Client: The target is D-aminoacyl-tRNA deacylase from Deinococcus geothermalis: MRAVLQRVTRATCTVEGRVTGATGPGLLILLGVAPEDTPETAWRLAAKIVKLRVFADETGRMNRSVQDIGGGILSISQFTLYADTRRGNRPGFSGAAAPEHARALYAEFNAALRAQGVAVGEGVFGAHMMLDLTNDGPVTLFLDTAES

The starting design is a 93-residue minibinder: GKYNVLVIVNIGKDEKGKYNISIQAYLRKGIMLEELAEVKAKDVKEKDARKAAEKALKKIKKALEKRGIKFDFEVPEELPFLFIFRIPYDENN

Co-folded model of the target and the binder:
């Protein structure tokens, strides 16, 4: 499971002119699901993300988590995190989960975030999404569960 | 890992039929991403969207080439899209 995390003051997802999900201060997450991912994979990654100390405390040091600031998450499914570009211009997606598995694990990941007490806005799985956000920093992270 | 460069190619179409193009390239520093380059084009007419995307992509490729990073990607036939690329790169090479 792969995630791009962006620290934001706000983010919104719009599909065909309709807002599908939003957050205030918190994180935008772009999530990719691998074929081997399980509910446990999603739970472990969600638990790690909500504890990441990437928000400033009173001294300006990054000592606060999204939980500590009472922040939200906008969670977006993005299978291209498993794109293979080593073979030139035509990316292969053989490392990405099938749509049904990816949809199920995206839902599991969002449920796992909510179980940690974080408000979660969603995109629409498989839709052409327009993301509008305000960076906070910037602070941008990449997490891969296969690398830990 | 050997996949230390991330490129986010966002070619989005709004409800008015206008295109917004954003291409961002990052270098991984552990779990942190450092921005290497960014190219944006806003409010592009649909008839011009492919050319604008190709121009933006050419600028990103040139910026990455100055750092010895090869990004082999061509704009696909279908727009809009959002793609994320992981590129092999070793700063110490």
């Amino acid at each position: 499971m792969r995630a791009v995390l962006q620290r934001v003051t706000r983010a919104t997802c719009t599909v065909e002119g309709r807002v599908t999900g939003a957050t205030g201060p918190g994180l935008l997450i772009l999530l990719g699901v691998a074929p081997e991912d399980t509910p446990e994979t999603a739970w472990r990654l969600a638990a790690k993300i909500v504890k990441l100390r990437v928000f400033a405390d009173e001294t300006g040091r990054m000592n606060r988590s999204v939980q500590d600031i009472g922040g939200g998450i906008l969670s977006i499914s993005q299978f291209t995190l498993y794109a293979d570009t080593r073979r030139g211009n035509r990316p292969g997606f053989s490392g990405a989960a099938a749509p049904e598995h990816a949809r199920a694990l995206y839902a599991e990941f969002n449920a796992a975030l909510r179980a940690q007490g974080v408000a979660v806005g969603e995109g629409v799985f498989g839709a052409h999404m327009m993301l509008d956000l305000t960076n906070d920093g910037p602070v941008t992270l990449f997490l891969d569960t296969a690398e830990s | 890992g050997k996949y230390n460069v991330l490129v986010i190619v966002n070619i989005g179409k709004d409800e008015k039929g206008k295109y917004n193009i954003s291409i961002q390239a990052y270098l991984r520093k552990g779990i942190m991403l450092e921005e290497l380059a960014e190219v944006k084009a806003k409010d592009v007419k649909e008839k011009d969207a492919r050319k604008a995307a190709e121009k933006a992509l050419k600028k990103i490729k040139k910026a990455l080439e100055k750092r010895g990073i090869k990004f082999d990607f061509e704009v696909p036939e279908e727009l809009p899209f959002l793609f994320i690329f992981r590129i092999p790169y070793d700063e110490n090479n």

What does the site look like?

Consultant: Binder Ile31 and Leu33 form backbone hydrogen bonds with the target strand spanning Thr140 to Leu143. Another binder strand, including Leu82 to Arg86, lies across target Gln78, Thr80, Leu81 and Thr85. These structures and all the outcomes are computed predictions, not assay measurements. Each trial is compared with the best design so far, the parent sequence.

Client: The first trial is F83N+P88E. Binder Phe83 rests on target Thr80, and binder Pro88 grazes target Arg86. What happens?

Consultant: Predicted affinity is lower, so the parent sequence stays. No reliable binding pose emerges, leaving no new contacts to interpret, and neither substitution can be blamed alone.

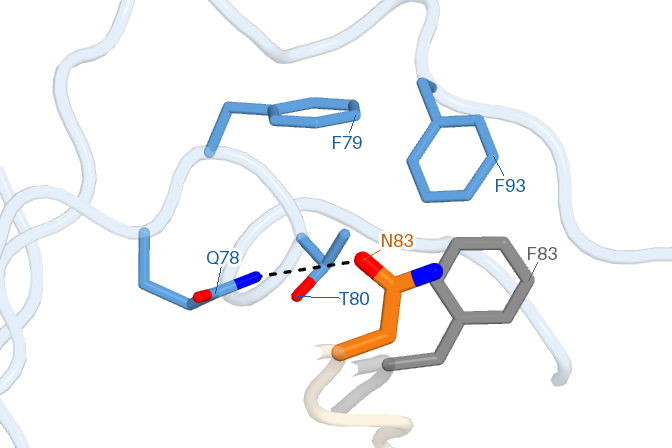
F83N beside target Gln78, Phe79, Thr80 and Phe93, with the old side chain gray, the new one orange and target residues blue. Only one of the repeated predictions is pictured each time, with dashes for its possible hydrogen bonds; only those that persist from model to model count as bonds in the text.

Client: What about F73Y+F83K+R86N? Binder Phe73 brushes target Asn89, and binder Phe83 meets target Thr80. Binder Arg86 contacts target Arg2, Thr85 and Phe142 and forms a salt bridge with target Glu147.

Consultant: The design is about level by the score and is not kept. The tyrosine packs against target Asn89 with a backbone hydrogen bond, while the lysine and asparagine make only glancing contacts. Gains may offset losses.

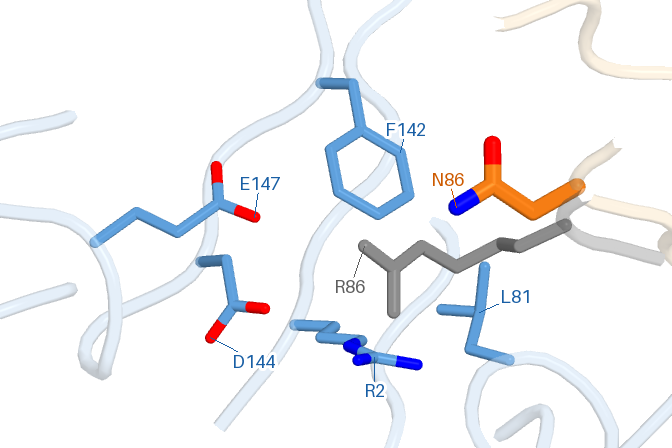
R86N with target Arg2, Leu81, Phe142, Asp144 and Glu147.

Client: And K29R+I31G? Binder Lys29 has no steady contact, while binder Ile31 lies against target Leu141 and Leu143 and pairs backbones with target Phe142.

Consultant: It is inferior by the score and is dropped. The pose is uncertain. Glycine removes a hydrophobic side chain and loosens the backbone, which could disturb the pairing, though the substitutions are not separated.

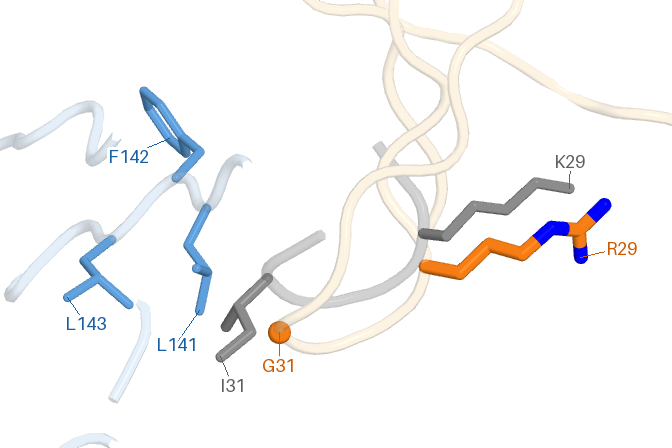
K29R+I31G near target Leu141, Phe142 and Leu143.

Client: F85S replaces a binder ring that sits against target Thr85 and Pro91. How does it fare?

Consultant: Predicted affinity is essentially unchanged, and the parent sequence stands. The serine hydrogen-bonds to target Thr85, so a polar contact can apparently stand in for ring packing beside this loop.

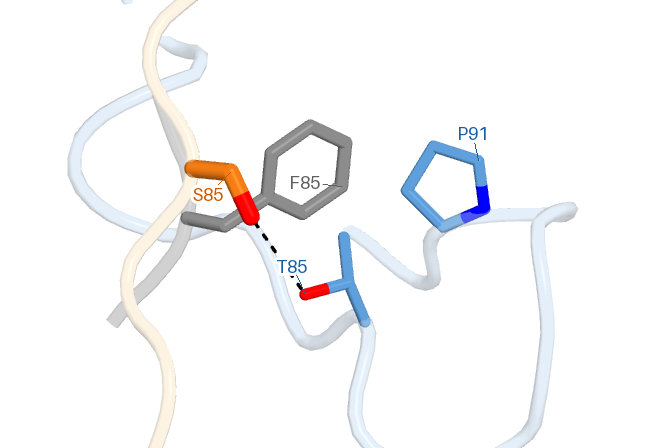
F85S beside target Thr85 and Pro91.

Client: Next is R28I+M32Y. Binder Arg28 lies on target Phe142 and forms a salt bridge with target Glu147; binder Met32 touches target Leu141.

Consultant: Predicted affinity falls, and the pair is discarded. The binder cannot be placed with confidence. Losing the charge pair or fitting a rigid ring in place of flexible methionine could each be responsible.

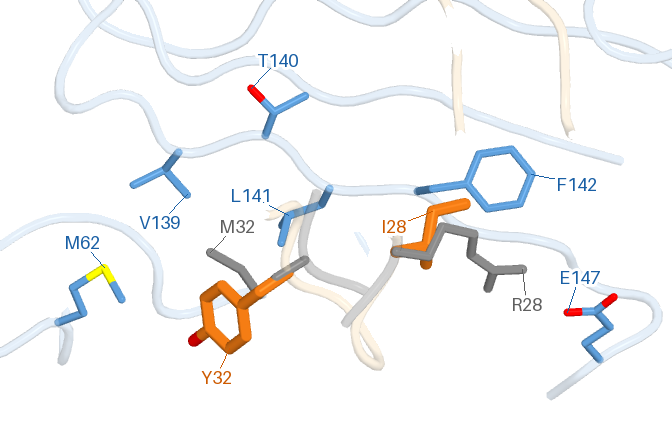
R28I+M32Y with target residues including Val139, Leu141, Phe142 and Glu147.

Client: What does E15K+E35P do? Binder Glu15 touches target Gly17, and binder Glu35 has no consistent partner.

Consultant: This design is superior by the score and becomes the parent sequence. The lysine still meets target Gly17, and the proline skims target Pro138. Binder Leu82 gains contact with target Leu131, while binder Arg86 loses its salt bridge. These shifts do not clearly explain the gain, and this trial alone cannot assign credit.

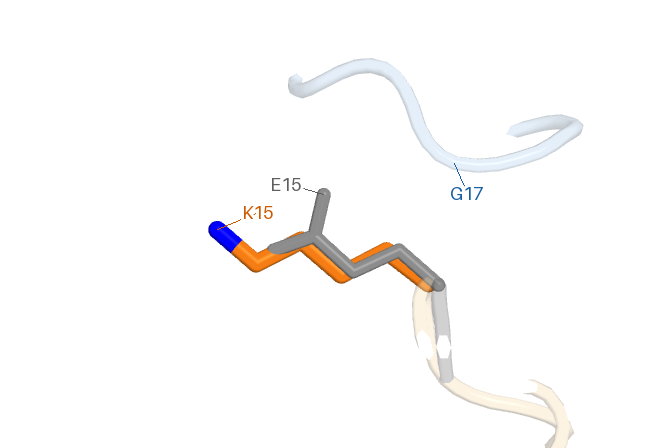
E15K near target Gly17, with the old binder laid onto the new pose.

Client: And P88Y? Binder Pro88 now makes no steady contact.

Consultant: There is no real change by the score, so proline stays. The tyrosine packs against target Arg86 and hydrogen-bonds to it, but binder Tyr3 loses those same interactions. One tyrosine seems simply to take over from another.

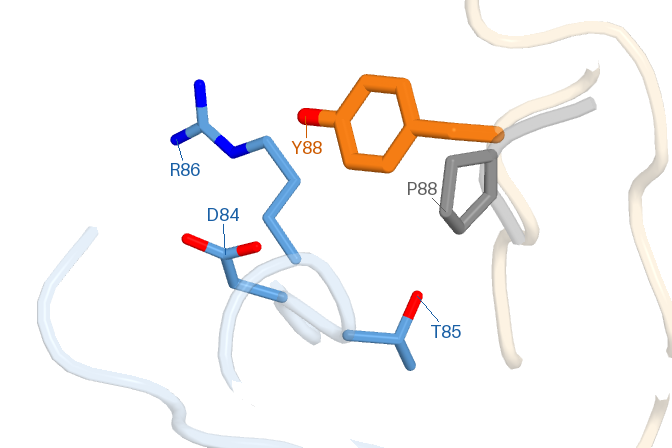
P88Y beside target Asp84, Thr85 and Arg86.

Client: Binder Tyr26 hydrogen-bonds to target Gln6 and leans on target Thr140. What comes of Y26L?

Consultant: Predicted affinity is higher, and Y26L is carried forward. The leucine lacks the hydrogen bond and only grazes target Thr140, so the contacts do not explain the gain. Perhaps a smaller side chain lets the neighboring strands settle more comfortably.

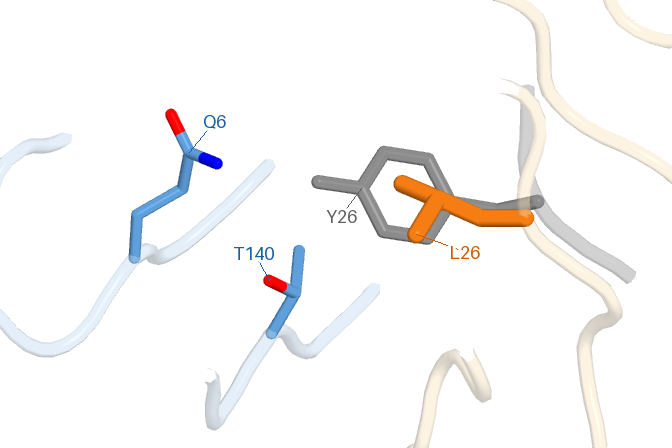
Y26L with target Gln6 and Thr140.

Client: What about R86S? Binder Arg86 rests on target Phe142, close to the like charge of target Arg2.

Consultant: Predicted affinity is far lower, so arginine stays. The serine makes only faint contact with target Leu81, Ala83 and Thr85. The long side chain's packing may outweigh any repulsion. However, asparagine is tolerated here alongside F73Y+F83K in the starting design, so the cost of shortening appears to depend on the replacement or its context.

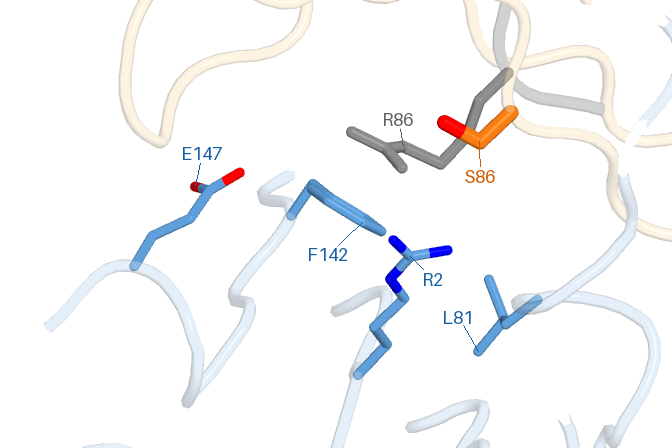
R86S with target Arg2, Leu81, Phe142 and Glu147.

Client: Then comes Q24L+E74V+F83I. Binder Gln24 hydrogen-bonds to target Gln6, while binder Glu74 and Phe83 touch target Asn89 and Thr80, respectively.

Consultant: The result is far inferior by the score and is not kept. No dependable pose is found. Leucine cannot make glutamine's side-chain hydrogen bond, and isoleucine is shaped differently from a flat ring, but any of the three substitutions could be responsible.

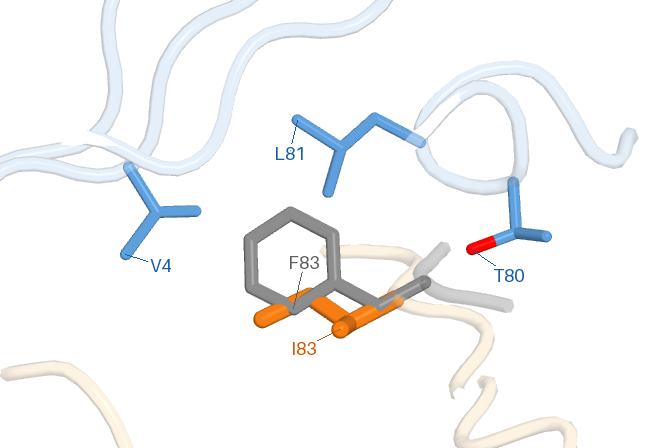
F83I near target Val4, Thr80 and Leu81, with the old binder laid onto the new pose.

Client: P35E restores the original glutamate where binder Pro35 skims target Pro138. What follows?

Consultant: Predicted affinity is lower, so proline remains. The glutamate finds no steady partner. This reversal isolates position 35 and suggests that proline contributes to the gain from E15K+E35P. With so little direct contact, it may act by restraining the backbone near binder Leu33.

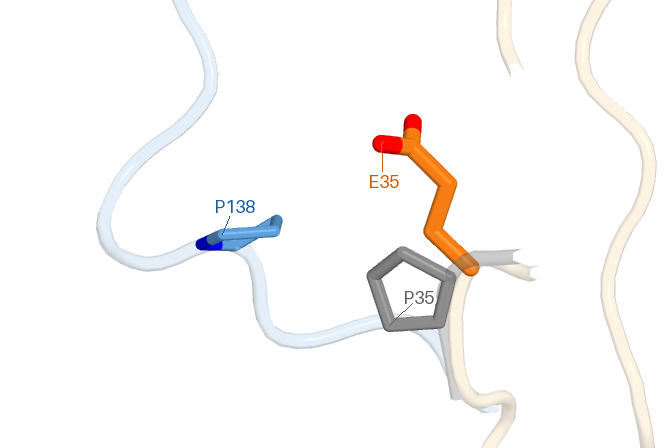
P35E beside target Pro138.

Client: Binder Leu6 sits against target Phe142. How does L6F compare?

Consultant: It is slightly superior by the score and joins the parent sequence. The new ring also meets target Phe142, and a broader aromatic surface plausibly suits that partner. The hydrogen bond from binder Gln24 to target Gln6 disappears, so it seems dispensable here.

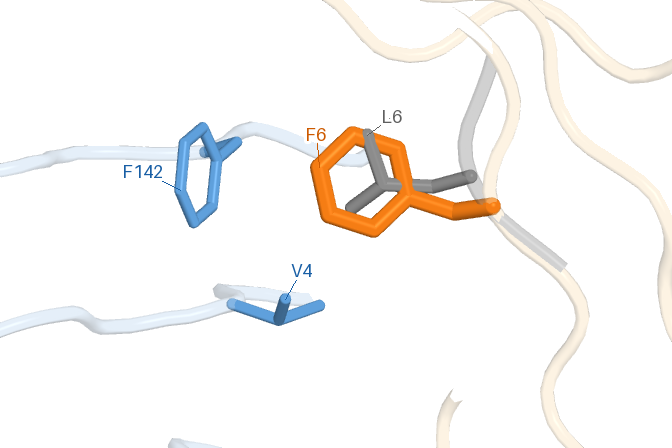
L6F with target Val4 and Phe142.

Client: What of K13F+L82T+F85H? Binder Lys13 brushes target Met130, while binder Leu82 and Phe85 lie on target Leu131 and Thr85, respectively.

Consultant: Predicted affinity is slightly higher, and all three are carried forward. The phenylalanine packs against target Met130, the threonine keeps target Leu131 and adds a backbone hydrogen bond with target Gln78, and the histidine still touches target Thr85. Binder Gln24 also regains its hydrogen bond. Any of these might supply the small gain.

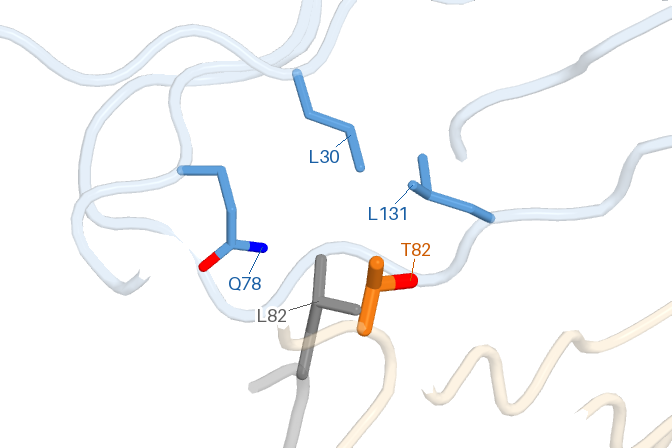
L82T with target Leu30, Gln78 and Leu131.

Client: F13K reverses one of those, where binder Phe13 lies against target Met130. Does it matter?

Consultant: The two designs are comparable by the score, and phenylalanine stays. The lysine only grazes target Gly17 and Met130, while binder Asp14 picks up contact with that methionine. The ring's packing appears minor or replaceable.

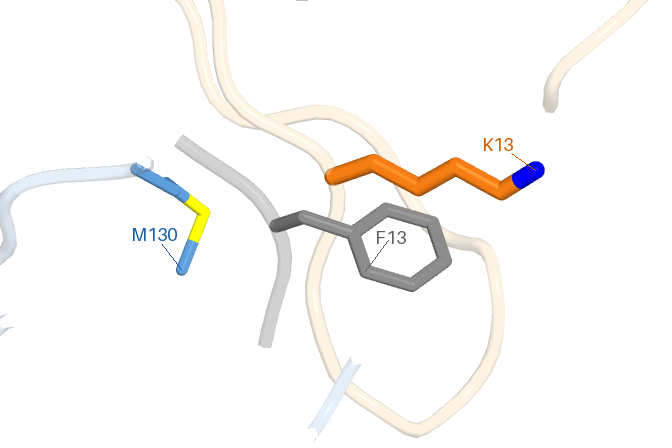
F13K near target Met130, with the old binder laid onto the new pose.

Client: And T82L? Binder Thr82 touches target Leu131 and has that backbone hydrogen bond with target Gln78.

Consultant: Predicted affinity is about the same, so threonine stays. The leucine keeps the packing without the hydrogen bond, suggesting that either residue fits. These reversals do not establish binder His85 as the source of the earlier gain, since small effects could add up.

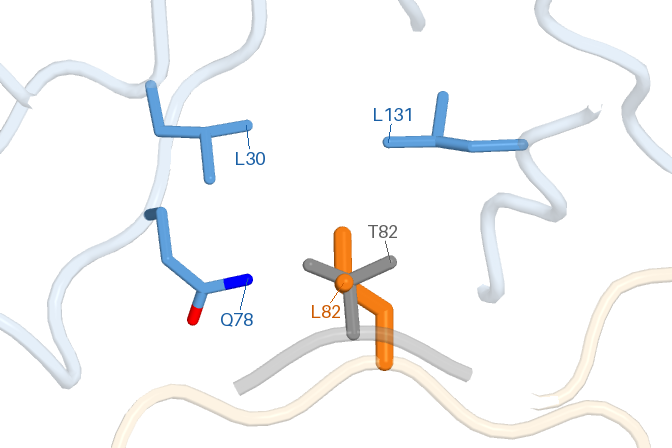
T82L with target Leu30, Gln78 and Leu131.

Client: Binder Met32 rests on target Leu141. What happens with M32T?

Consultant: The variant is inferior by the score and is set aside. The threonine scarcely reaches target Thr140 and Leu141. Methionine's flexible, nonpolar length probably suits this surface, which would also fit the loss with R28I+M32Y.

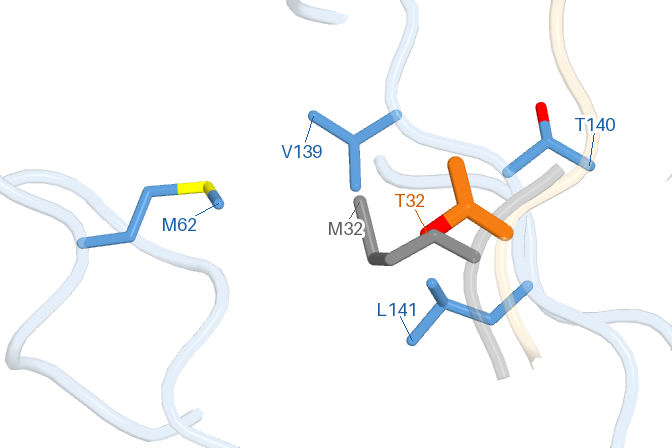
M32T with target Met62, Val139, Thr140 and Leu141.

Client: What about F81Y? Binder Phe81 sits in a loop without steady target contact.

Consultant: Predicted affinity hardly moves, and the parent sequence stands. The tyrosine finds no lasting partner either, so its added hydroxyl presumably has little to offer.

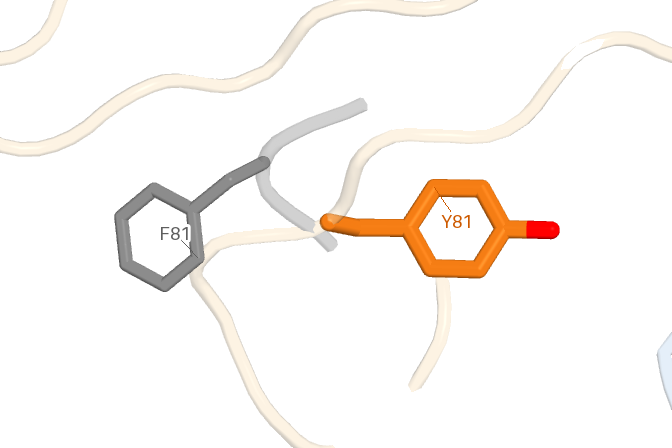
F81Y, with no target residue close enough to be drawn.

Client: Which design is best overall?

Consultant: It carries L6F+K13F+E15K+Y26L+E35P+L82T+F85H: GKYNVFVIVNIGFDKKGKYNISIQALLRKGIMLEPLAEVKAKDVKEKDARKAAEKALKKIKKALEKRGIKFDFEVPEELPFTFIHRIPYDENN

Its predicted affinity is far higher than that of the starting design, and its modelled interface is moderately confident.

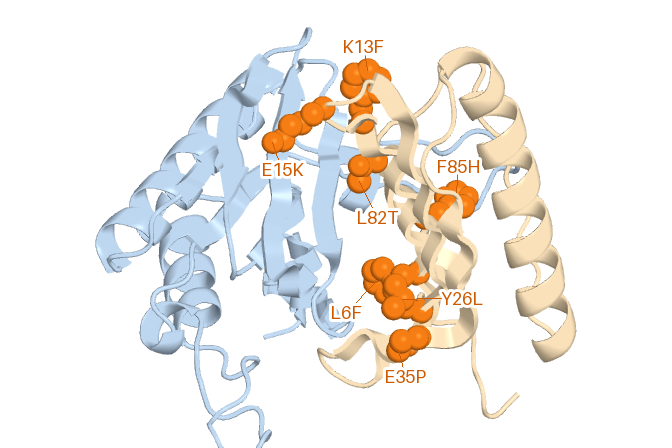
The final complex, with the target pale blue, the binder pale orange and side chains that differ from the start as orange spheres.

Client: What does this target want from a binder?

Consultant: The predictions favor backbone pairing and hydrophobic cover along target Thr140 to Leu143, supplied by binder Ile31, Met32 and Leu33. Binder position 32 appears to want a long, flexible, nonpolar side chain. Target Phe142 is also covered by binder Arg28, which pairs with target Glu147, and by binder position 6, where an aromatic ring is slightly preferred.

Along the binder's other main contact strand, Phe83 meets target Thr80, and Ile84 nestles among target Val4, Leu30, Gln78 and Leu81, although neither binder residue is tested alone. Arginine is strongly favored over serine at binder position 86, despite the nearby positive charge. Leucine at binder position 26 and proline at 35 are favored even with little direct contact, while binder positions 13, 81, 82 and 85 tolerate the alternatives tried.

The predictions argue against R86S, M32T and P35E individually. They also disfavor F83N+P88E, K29R+I31G, R28I+M32Y and Q24L+E74V+F83I, each of which alters a main contact patch and leaves the pose uncertain.